# Changing a minibinder against a Flavobacterium DUF2059 protein

The target is a DUF2059 domain-containing protein from Flavobacterium.

Target sequence: MRKLILTFALVLVANMGMAQANDTFKKDVMKMIEVTGSANQMKVAKDQILKMVPKEKQAAFLVEFDATLPALYDKMAELFMQEYTQEDVKAILKFYESPIGKKMSQKSGVIAEKSMTLGQEWAMGLQGMMMKYMQ

Starting binder: SESALDAALVAKFAAQGEIQTVLNELRDAVRNRRPGESDEERRRRIERLFERLASAFFRLEQADIDIPLAASQ

In silico complex, binder last:
Amino acid sequence: MRKLILTFALVLVANMGMAQANDTFKKDVMKMIEVTGSANQMKVAKDQILKMVPKEKQAAFLVEFDATLPALYDKMAELFMQEYTQEDVKAILKFYESPIGKKMSQKSGVIAEKSMTLGQEWAMGLQGMMMKYMQ
Amino acid sequence: SESALDAALVAKFAAQGEIQTVLNELRDAVRNRRPGESDEERRRRIERLFERLASAFFRLEQADIDIPLAASQ
């Protein structure tokens, strides 16, 4: 009886500790996803997708699209919990909460878009140069 | 490390490029039908584009996680 009670209590404490640690860890991972630049890029992507929808259907589409996002971010958080520790996530949060981390997050999408344009212009120039030296 | 940071930066740019590629292909799929493409085939093409988009966002987030960790080493 006493031995079974001690065993049961140890299992309950371990399970409660694991569940609470996972909740805290998942909250930290969800915050990490929020503060990175990828969340801002999802908002930009959503705005572009919305413009592909007929104007009279956009409000209904937006409601349905937004309803899909919690499940996506939940799966993303669970994936990152398998690959990273809470200590990793806390270090990442500390970086993105710093002045430079915030700026990097806020500027990530604009820099990515402009960098593609600059890269395309550079690549077109190289194609012209290569054609010159292929003759 | 420097190698890990380089890999994370490359992964970030690759994911951002894929997001834009998928958005362009999605815009085309919504506006245009391929020759001989049925409505069901077009629906599946759009579905696969959304799957690619989600995958690219997962990889983008992973890269944004890896950058500060690699930079701190």

All structures and binding effects described here are predicted by computation and have not been measured in a laboratory.

## F57Y+P68K

In the binder's second helix, Phe57 packs against target Gln41, Met42 and Ala45, and Pro68 against target Ile92 and Phe95. What happens with tyrosine and lysine in their places?

Prediction: The variant is deleterious, so the starting binder remains the baseline. Tyr57 hydrogen-bonds to the backbone of target Ser38 and shifts toward Tyr73 and Met76, leaving Gln41 and Ala45. Lys68 adds a hydrogen bond to target Tyr96. The new bonds may not repay the displaced packing.

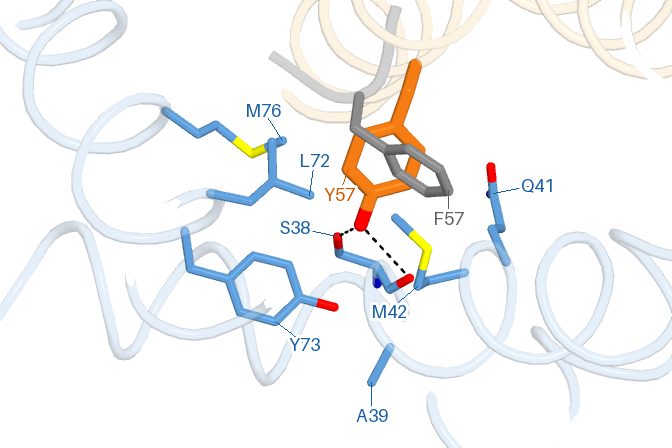
F57Y near target Ser38, Met42 and Met76, with the old side chain gray, the new one orange and target residues blue. Each close-up shows one of several predicted models, with close polar atoms joined by dashes; the description keeps to bonds found in a majority of the models.

## L26E+D66F

Binder Leu26, in the first helix, rests on target Ile49 and Met52, while Asp66, in the second, hydrogen-bonds to target Tyr84. Can they trade polar and nonpolar character?

Prediction: This is strongly deleterious, and no reliable bound arrangement emerges. Placing a charge against nonpolar side chains is plausibly costly, as is removing a hydrogen-bonding group.

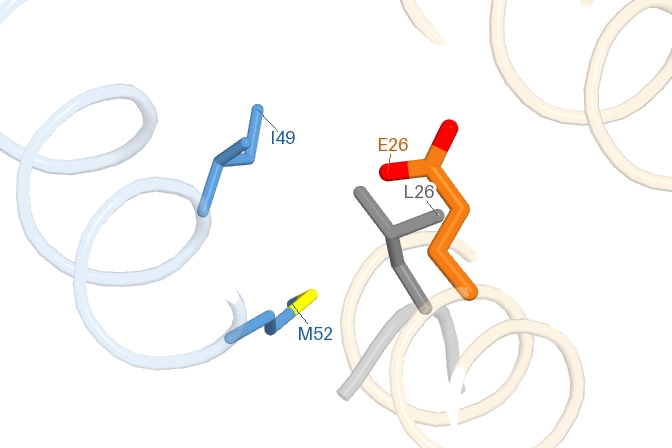
L26E with target Ile49 and Met52.

## R27N+P68G

Arg27, in the binder's first helix, hydrogen-bonds to target Gln48 and packs against Met52. Binder Pro68 lies on target Ile92 and Phe95. What do smaller residues do here?

Prediction: The pair is beneficial and becomes the baseline. Asn27 keeps only Met52, and Gly68 merely grazes the target. Elsewhere, binder Gln16 and Gln62 gain hydrogen bonds to target Gln41 and Tyr84, respectively. Removing a rigid proline may let the helix settle differently.

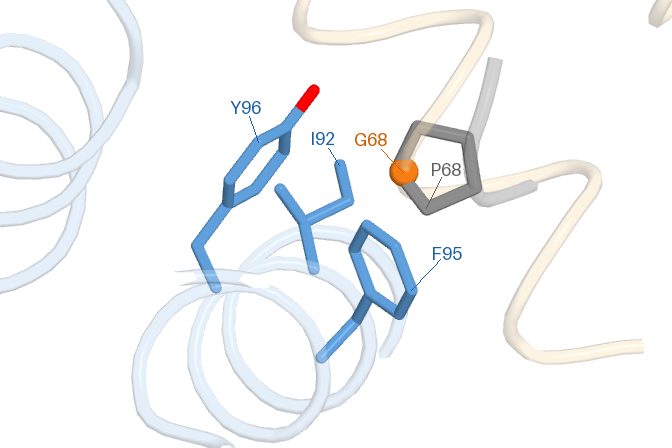
P68G beside target Ile92, Phe95 and Tyr96.

## R31H+D64R

Arg31, in the binder's first helix, only brushes target Lys51. Asp64, in the second, packs against target Thr36 and bonds through its backbone to Tyr96. How do histidine and arginine compare?

Prediction: They are deleterious. His31 makes little contact, while Arg64 adds hydrogen bonds to target Gly37, Gln41 and Ser108. Binder Lys12 and Gln16 lose their bonds to Ser108 and Gln41, so the arginine may just be displacing existing partners.

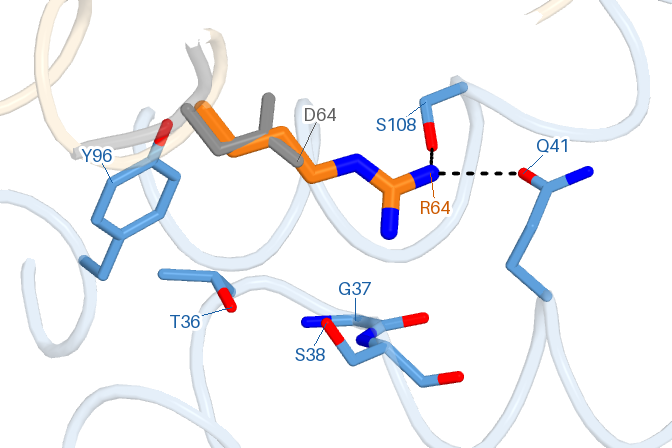
D64R among target Gly37, Gln41 and Ser108.

## E61I+Q62E

In the binder's second helix, Glu61 packs against target Ile33, Met76 and Phe80 and hydrogen-bonds to Thr36 and Ser38. Neighboring Gln62 touches target Phe80 and bonds to Tyr84. Do isoleucine and glutamate suit these sites?

Prediction: The effect is deleterious. Ile61 retains much of the packing but cannot bond to the target's hydroxyls, which probably need a polar partner. Glu62 keeps only Phe80.

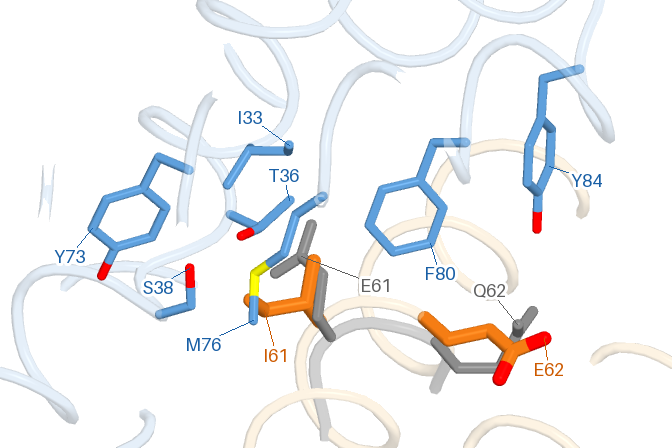
E61I+Q62E with target Thr36, Ser38, Phe80 and Tyr84.

## E61I+D64R

Binder Glu61 bonds to target Thr36 and Ser38, and binder Asp64 also lies against Thr36. What if both acids are replaced together?

Prediction: The combination is strongly deleterious. Ile61 loses those bonds, and Arg64 reaches target Ser108 as binder Lys12 and Gln16 let go of it. Disrupting both polar networks probably compounds the cost.

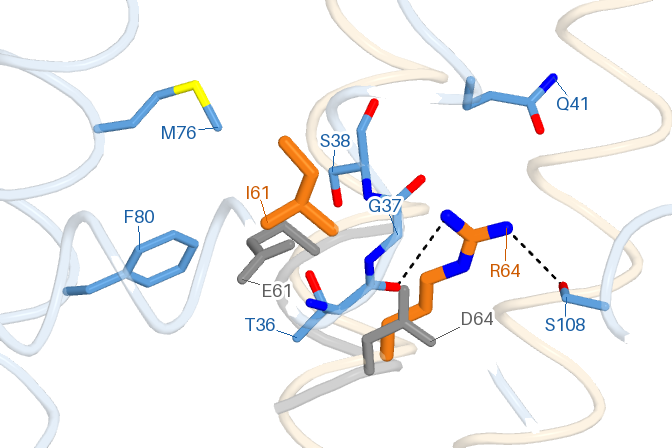
E61I+D64R near target Thr36, Ser38 and Ser108.

## F58T+L69V

Along the binder's second helix, Phe58 covers target Leu72, Met76 and Leu79, and Leu69 meets target Asp88 and Ile92. Will short, branched side chains serve?

Prediction: The outcome is strongly deleterious. Thr58 scarcely reaches Met76, and Val69 keeps only Ile92. Lost nonpolar packing is a likely cause, and both new residues are relatively poor helix formers.

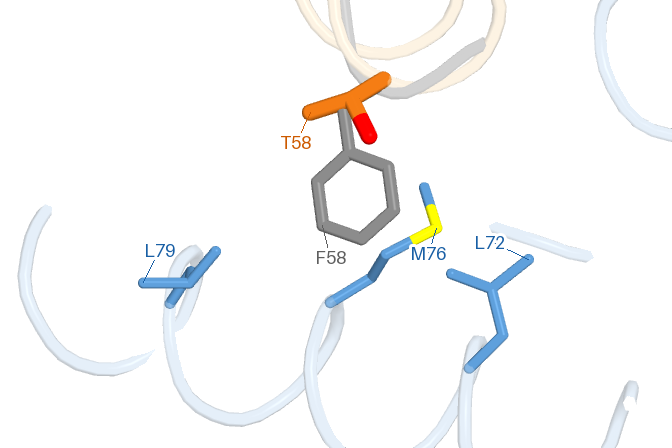
F58T facing target Leu72, Met76 and Leu79.

## F58I+I65A

Binder Phe58 lies on target Leu72, Met76 and Leu79. Further along the same helix, Ile65 packs among target Met32, Phe80, Tyr84 and Ile92. What follows from trimming both?

Prediction: This variant is beneficial, and both changes join the baseline. Ile58 retains Met76, while Ala65 retains Met32 and Tyr84. The thinner contacts do not explain the gain, though less bulk might let the helix seat more comfortably.

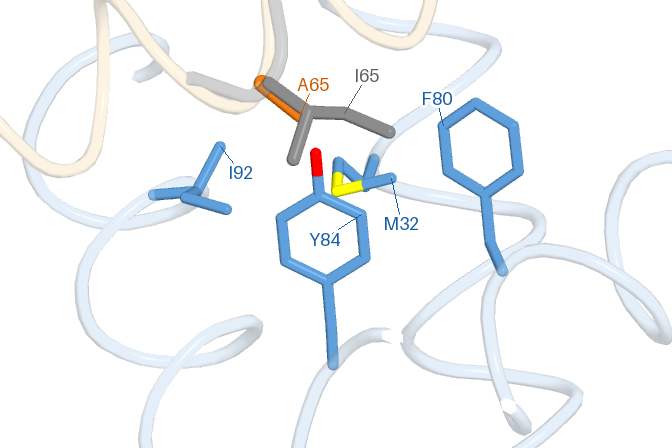
I65A among target Met32, Phe80, Tyr84 and Ile92.

## D39R+A54V

In the binder's second helix, Asp39 has no lasting contact with the target, and Ala54 just grazes target Leu72. Does reversing one's charge and enlarging the other matter?

Prediction: The pair is neutral and is not kept. Arg39 stays clear of the target and Val54 still only grazes Leu72, so the interface has little reason to respond.

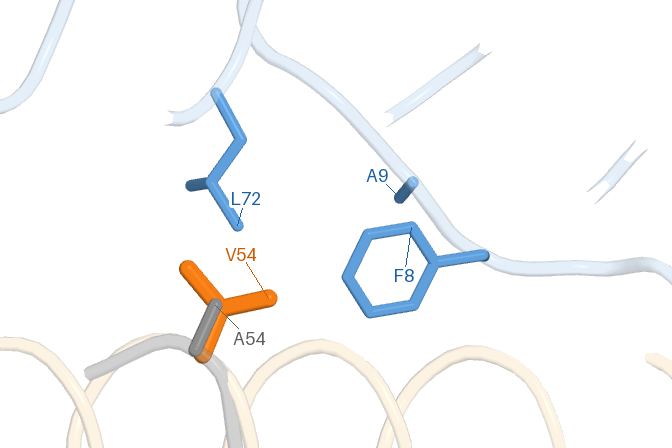
A54V with target Phe8, Ala9 and Leu72.

## V30Y+F57Y

Val30, in the binder's first helix, lightly touches target Met52, and binder Phe57 packs against target Gln41, Met42 and Ala45. How does tyrosine fare at both positions?

Prediction: The result is deleterious. Tyr30 packs against target Leu4 and Met52, while Tyr57 again bonds to the Ser38 backbone and leaves Gln41 and Ala45. The repeated shift suggests that the hydroxyl draws the ring from a better position.

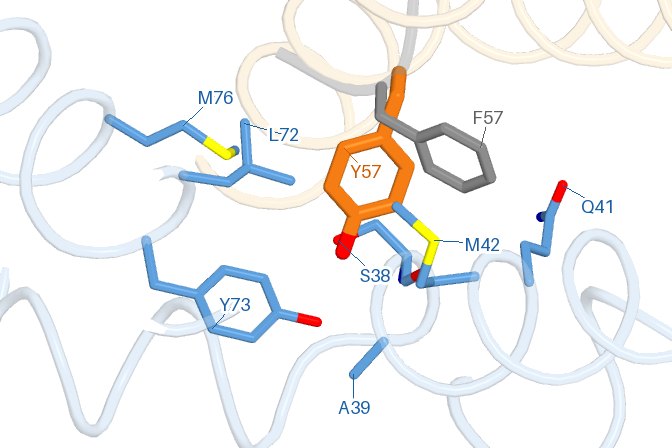
F57Y near target Ser38, Gln41, Met42 and Tyr73.

## E61Q+Q62F

Binder Glu61 bonds to target Thr36 and Ser38. Binder Gln62 touches target Phe80 and now bonds to Tyr84 through its backbone. What do an amide and an aromatic ring offer?

Prediction: Together they are neutral, leaving the baseline unchanged. Gln61 preserves the hydrogen bonds, which suggests that these matter more than the charge. Phe62 spreads over target Leu79, Phe80, Glu83 and Tyr84 without a net gain.

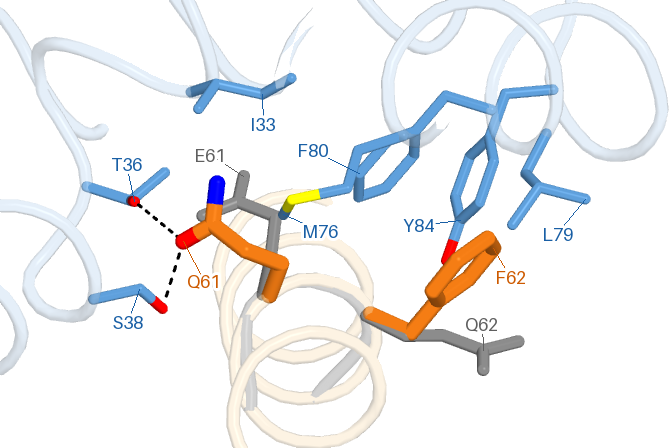
E61Q+Q62F with target Thr36, Ser38, Phe80 and Tyr84.

## F50Q+I58V

In the binder's second helix, Phe50 brushes target Ile49 and Phe65, and Ile58 packs against target Met76. Can glutamine and valine stand in?

Prediction: The variant is deleterious. Gln50 loses touch with the target, Val58 only skims Met76 and Phe80, and binder Leu26 leaves target Ile49. Phe50 may support the surrounding nonpolar packing despite its light contact.

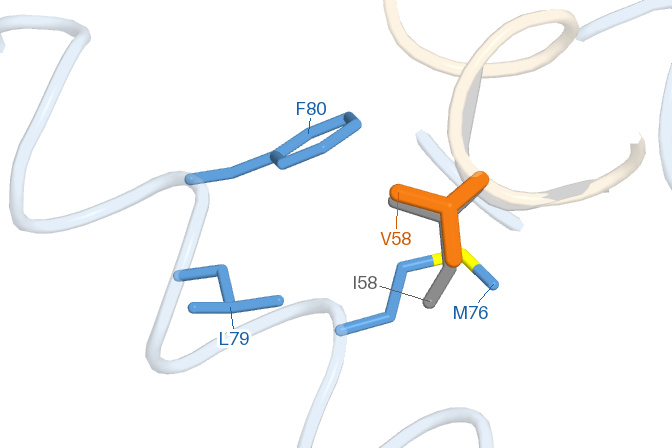
I58V beside target Met76, Leu79 and Phe80.

## N27R+Q62E

Binder Asn27 rests on target Met52, while Gln62 meets target Phe80 and Tyr84. What if the original arginine returns alongside a glutamate?

Prediction: The effect is neutral, and the baseline stands. Arg27 regains target Gln48 as binder Gln20 loses it, and Glu62 keeps only the backbone bond to Tyr84. Both positions seem tolerant, hinting that P68G and E61I mattered more in their earlier pairings.

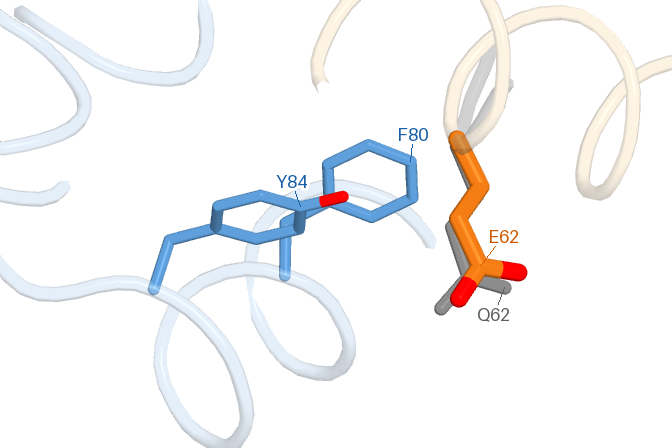
Q62E next to target Phe80 and Tyr84.

## L23N+D64N

Leu23, in the binder's first helix, packs against target Ala45 and Ile49. Binder Asp64 meets target Thr36 and Tyr96. How does asparagine do at each?

Prediction: These changes are deleterious. Asn23 bonds to target Gln48 and the Ala45 backbone, and Asn64 adds a bond to target Ser38. Binder Phe57 also slips off Gln41 and Ala45. Polar contacts appear to be a poor exchange for this packing.

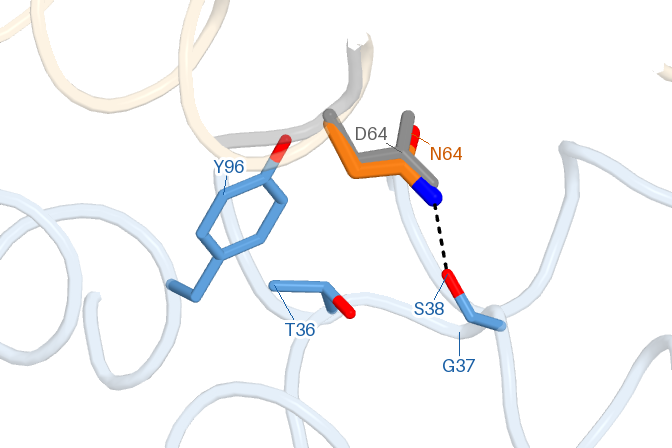
D64N near target Thr36, Ser38 and Tyr96.

## I58M+A65W

Binder Ile58 touches target Met76, and Ala65 sits against target Met32 and Tyr84. What comes of a flexible methionine and a large tryptophan?

Prediction: The pair is deleterious. Met58 still touches Met76, while Trp65 additionally reaches target Val29, Phe80, Val89 and Ile92. The extra contact does not account for the decline, but the ring may crowd this site.

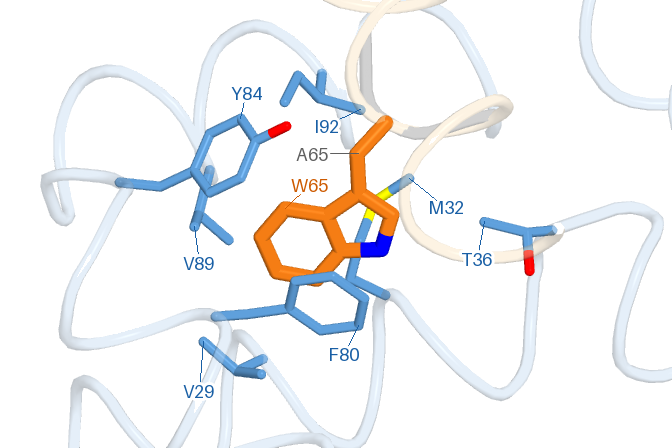
A65W among target Val29, Met32, Phe80, Tyr84 and Ile92.

## L23I+E61F

Binder Leu23 lies on target Ala45 and Ile49, and Glu61 combines packing with bonds to target Thr36 and Ser38. Do isoleucine and phenylalanine fit?

Prediction: The outcome is deleterious. Ile23 exchanges Ile49 for target Gln48. Phe61 extends to target Ala39 and Tyr73 but forfeits the hydrogen bonds, again suggesting that packing alone is insufficient there.

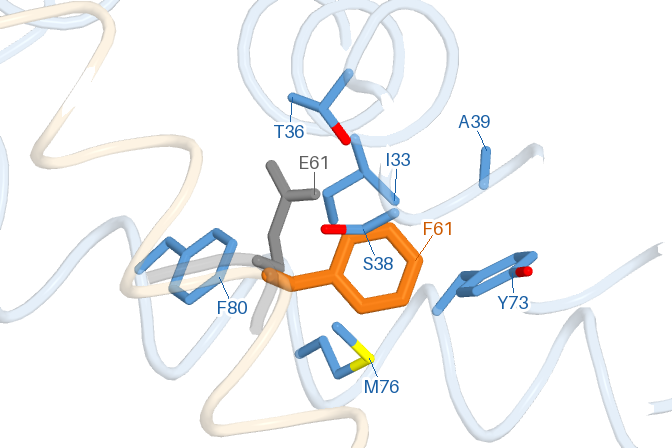
E61F with target Thr36, Ser38, Tyr73 and Phe80.

## K12L+L26A

In the binder's first helix, Lys12 hydrogen-bonds to target Ser108, and Leu26 packs against target Ile49 and Met52. How do leucine and alanine perform?

Prediction: This variant is deleterious. Leu12 makes no persistent contact, and Ala26 reaches only Met52. The lost bond, the lost packing on Ile49, or both could be responsible.

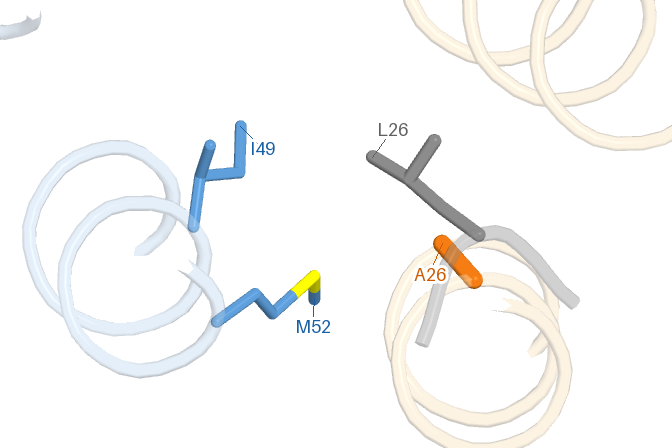
L26A facing target Ile49 and Met52.

## L23V+A65I

Binder Leu23 contacts target Ala45 and Ile49, and Ala65 contacts target Met32 and Tyr84. What if one shrinks while the other returns to isoleucine?

Prediction: The combination is deleterious. Val23 touches only target Gln48, while Ile65 recovers Phe80 and Ile92. Like asparagine and isoleucine at position 23, valine misses Ile49, suggesting that leucine's reach matters. Added bulk at 65 may also contribute.

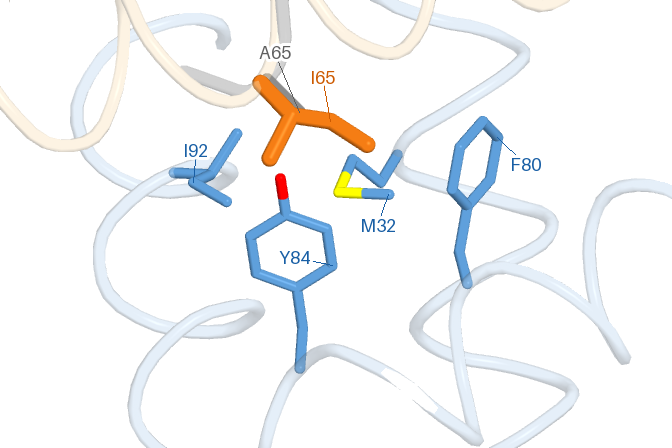
A65I among target Met32, Phe80, Tyr84 and Ile92.

## I58V+A71Y

Binder Ile58 packs against target Met76, and Ala71, near the end of the second helix, against target Phe95. What do valine and tyrosine bring?

Prediction: The variant is neutral and is not adopted. Val58 only skims Met76 and Phe80, and Tyr71 finds no partner beyond Phe95. Unless the changes offset each other, valine is tolerated at 58, pointing to F50Q as the likelier source of the earlier loss.

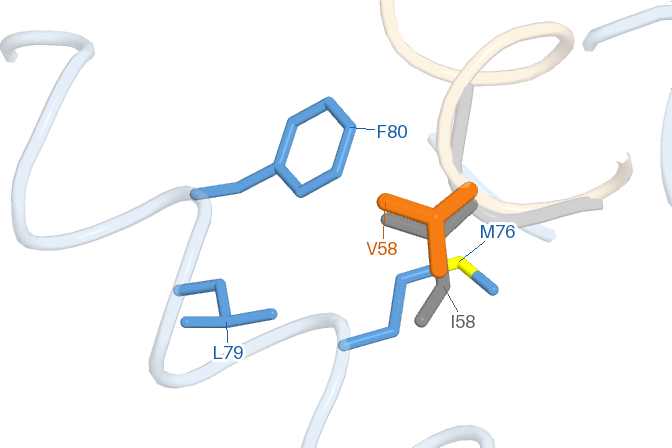
I58V near target Met76, Leu79 and Phe80.

## What the target wants from a binder

The best design carries R27N+F58I+I65A+P68G. It is predicted to be a large improvement on the starting binder, and its interface is modelled with confidence.

Final binder: SESALDAALVAKFAAQGEIQTVLNELNDAVRNRRPGESDEERRRRIERLFERLASAFIRLEQADADIGLAASQ

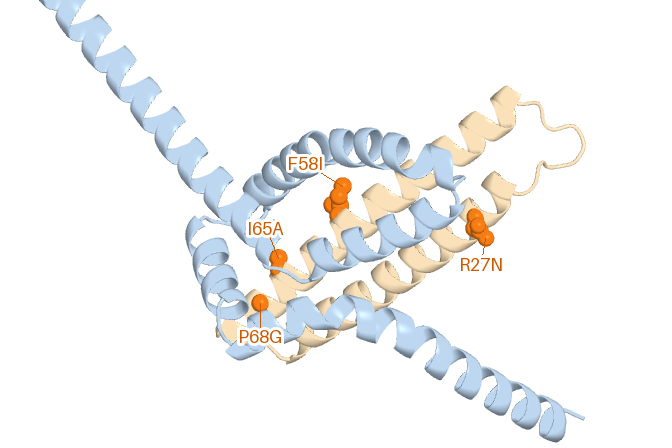
The final complex, with the target pale blue, the binder pale orange and side chains that differ from the start as orange spheres.

Because changes always come in pairs, preferences at single positions are inferences. On the binder's first helix, the predictions favor leucines at 23 and 26, covering target Ala45, Ile49 and Met52. They also favor keeping Lys12 and Gln16, which bond to target Ser108 and Gln41.

On the binder's second helix, they favor Phe57 against target Gln41, Met42 and Ala45, and glutamate or glutamine at 61 to bond with target Thr36 and Ser38. Phe50, Asp64, Asp66 and Leu69 are best retained. A moderate nonpolar residue suits 58, beside target Met76, while small residues suit 65 and 68. Binder positions 27, 39, 54, 62 and 71 appear more forgiving.

The predictions argue against polar or shortened side chains facing target Ile49. In the binder, they also disfavor tyrosine at 57, a purely nonpolar residue at 61, arginine at 64 and bulk at 65. Added contacts repeatedly fail to help when they displace existing packing or hydrogen bonds.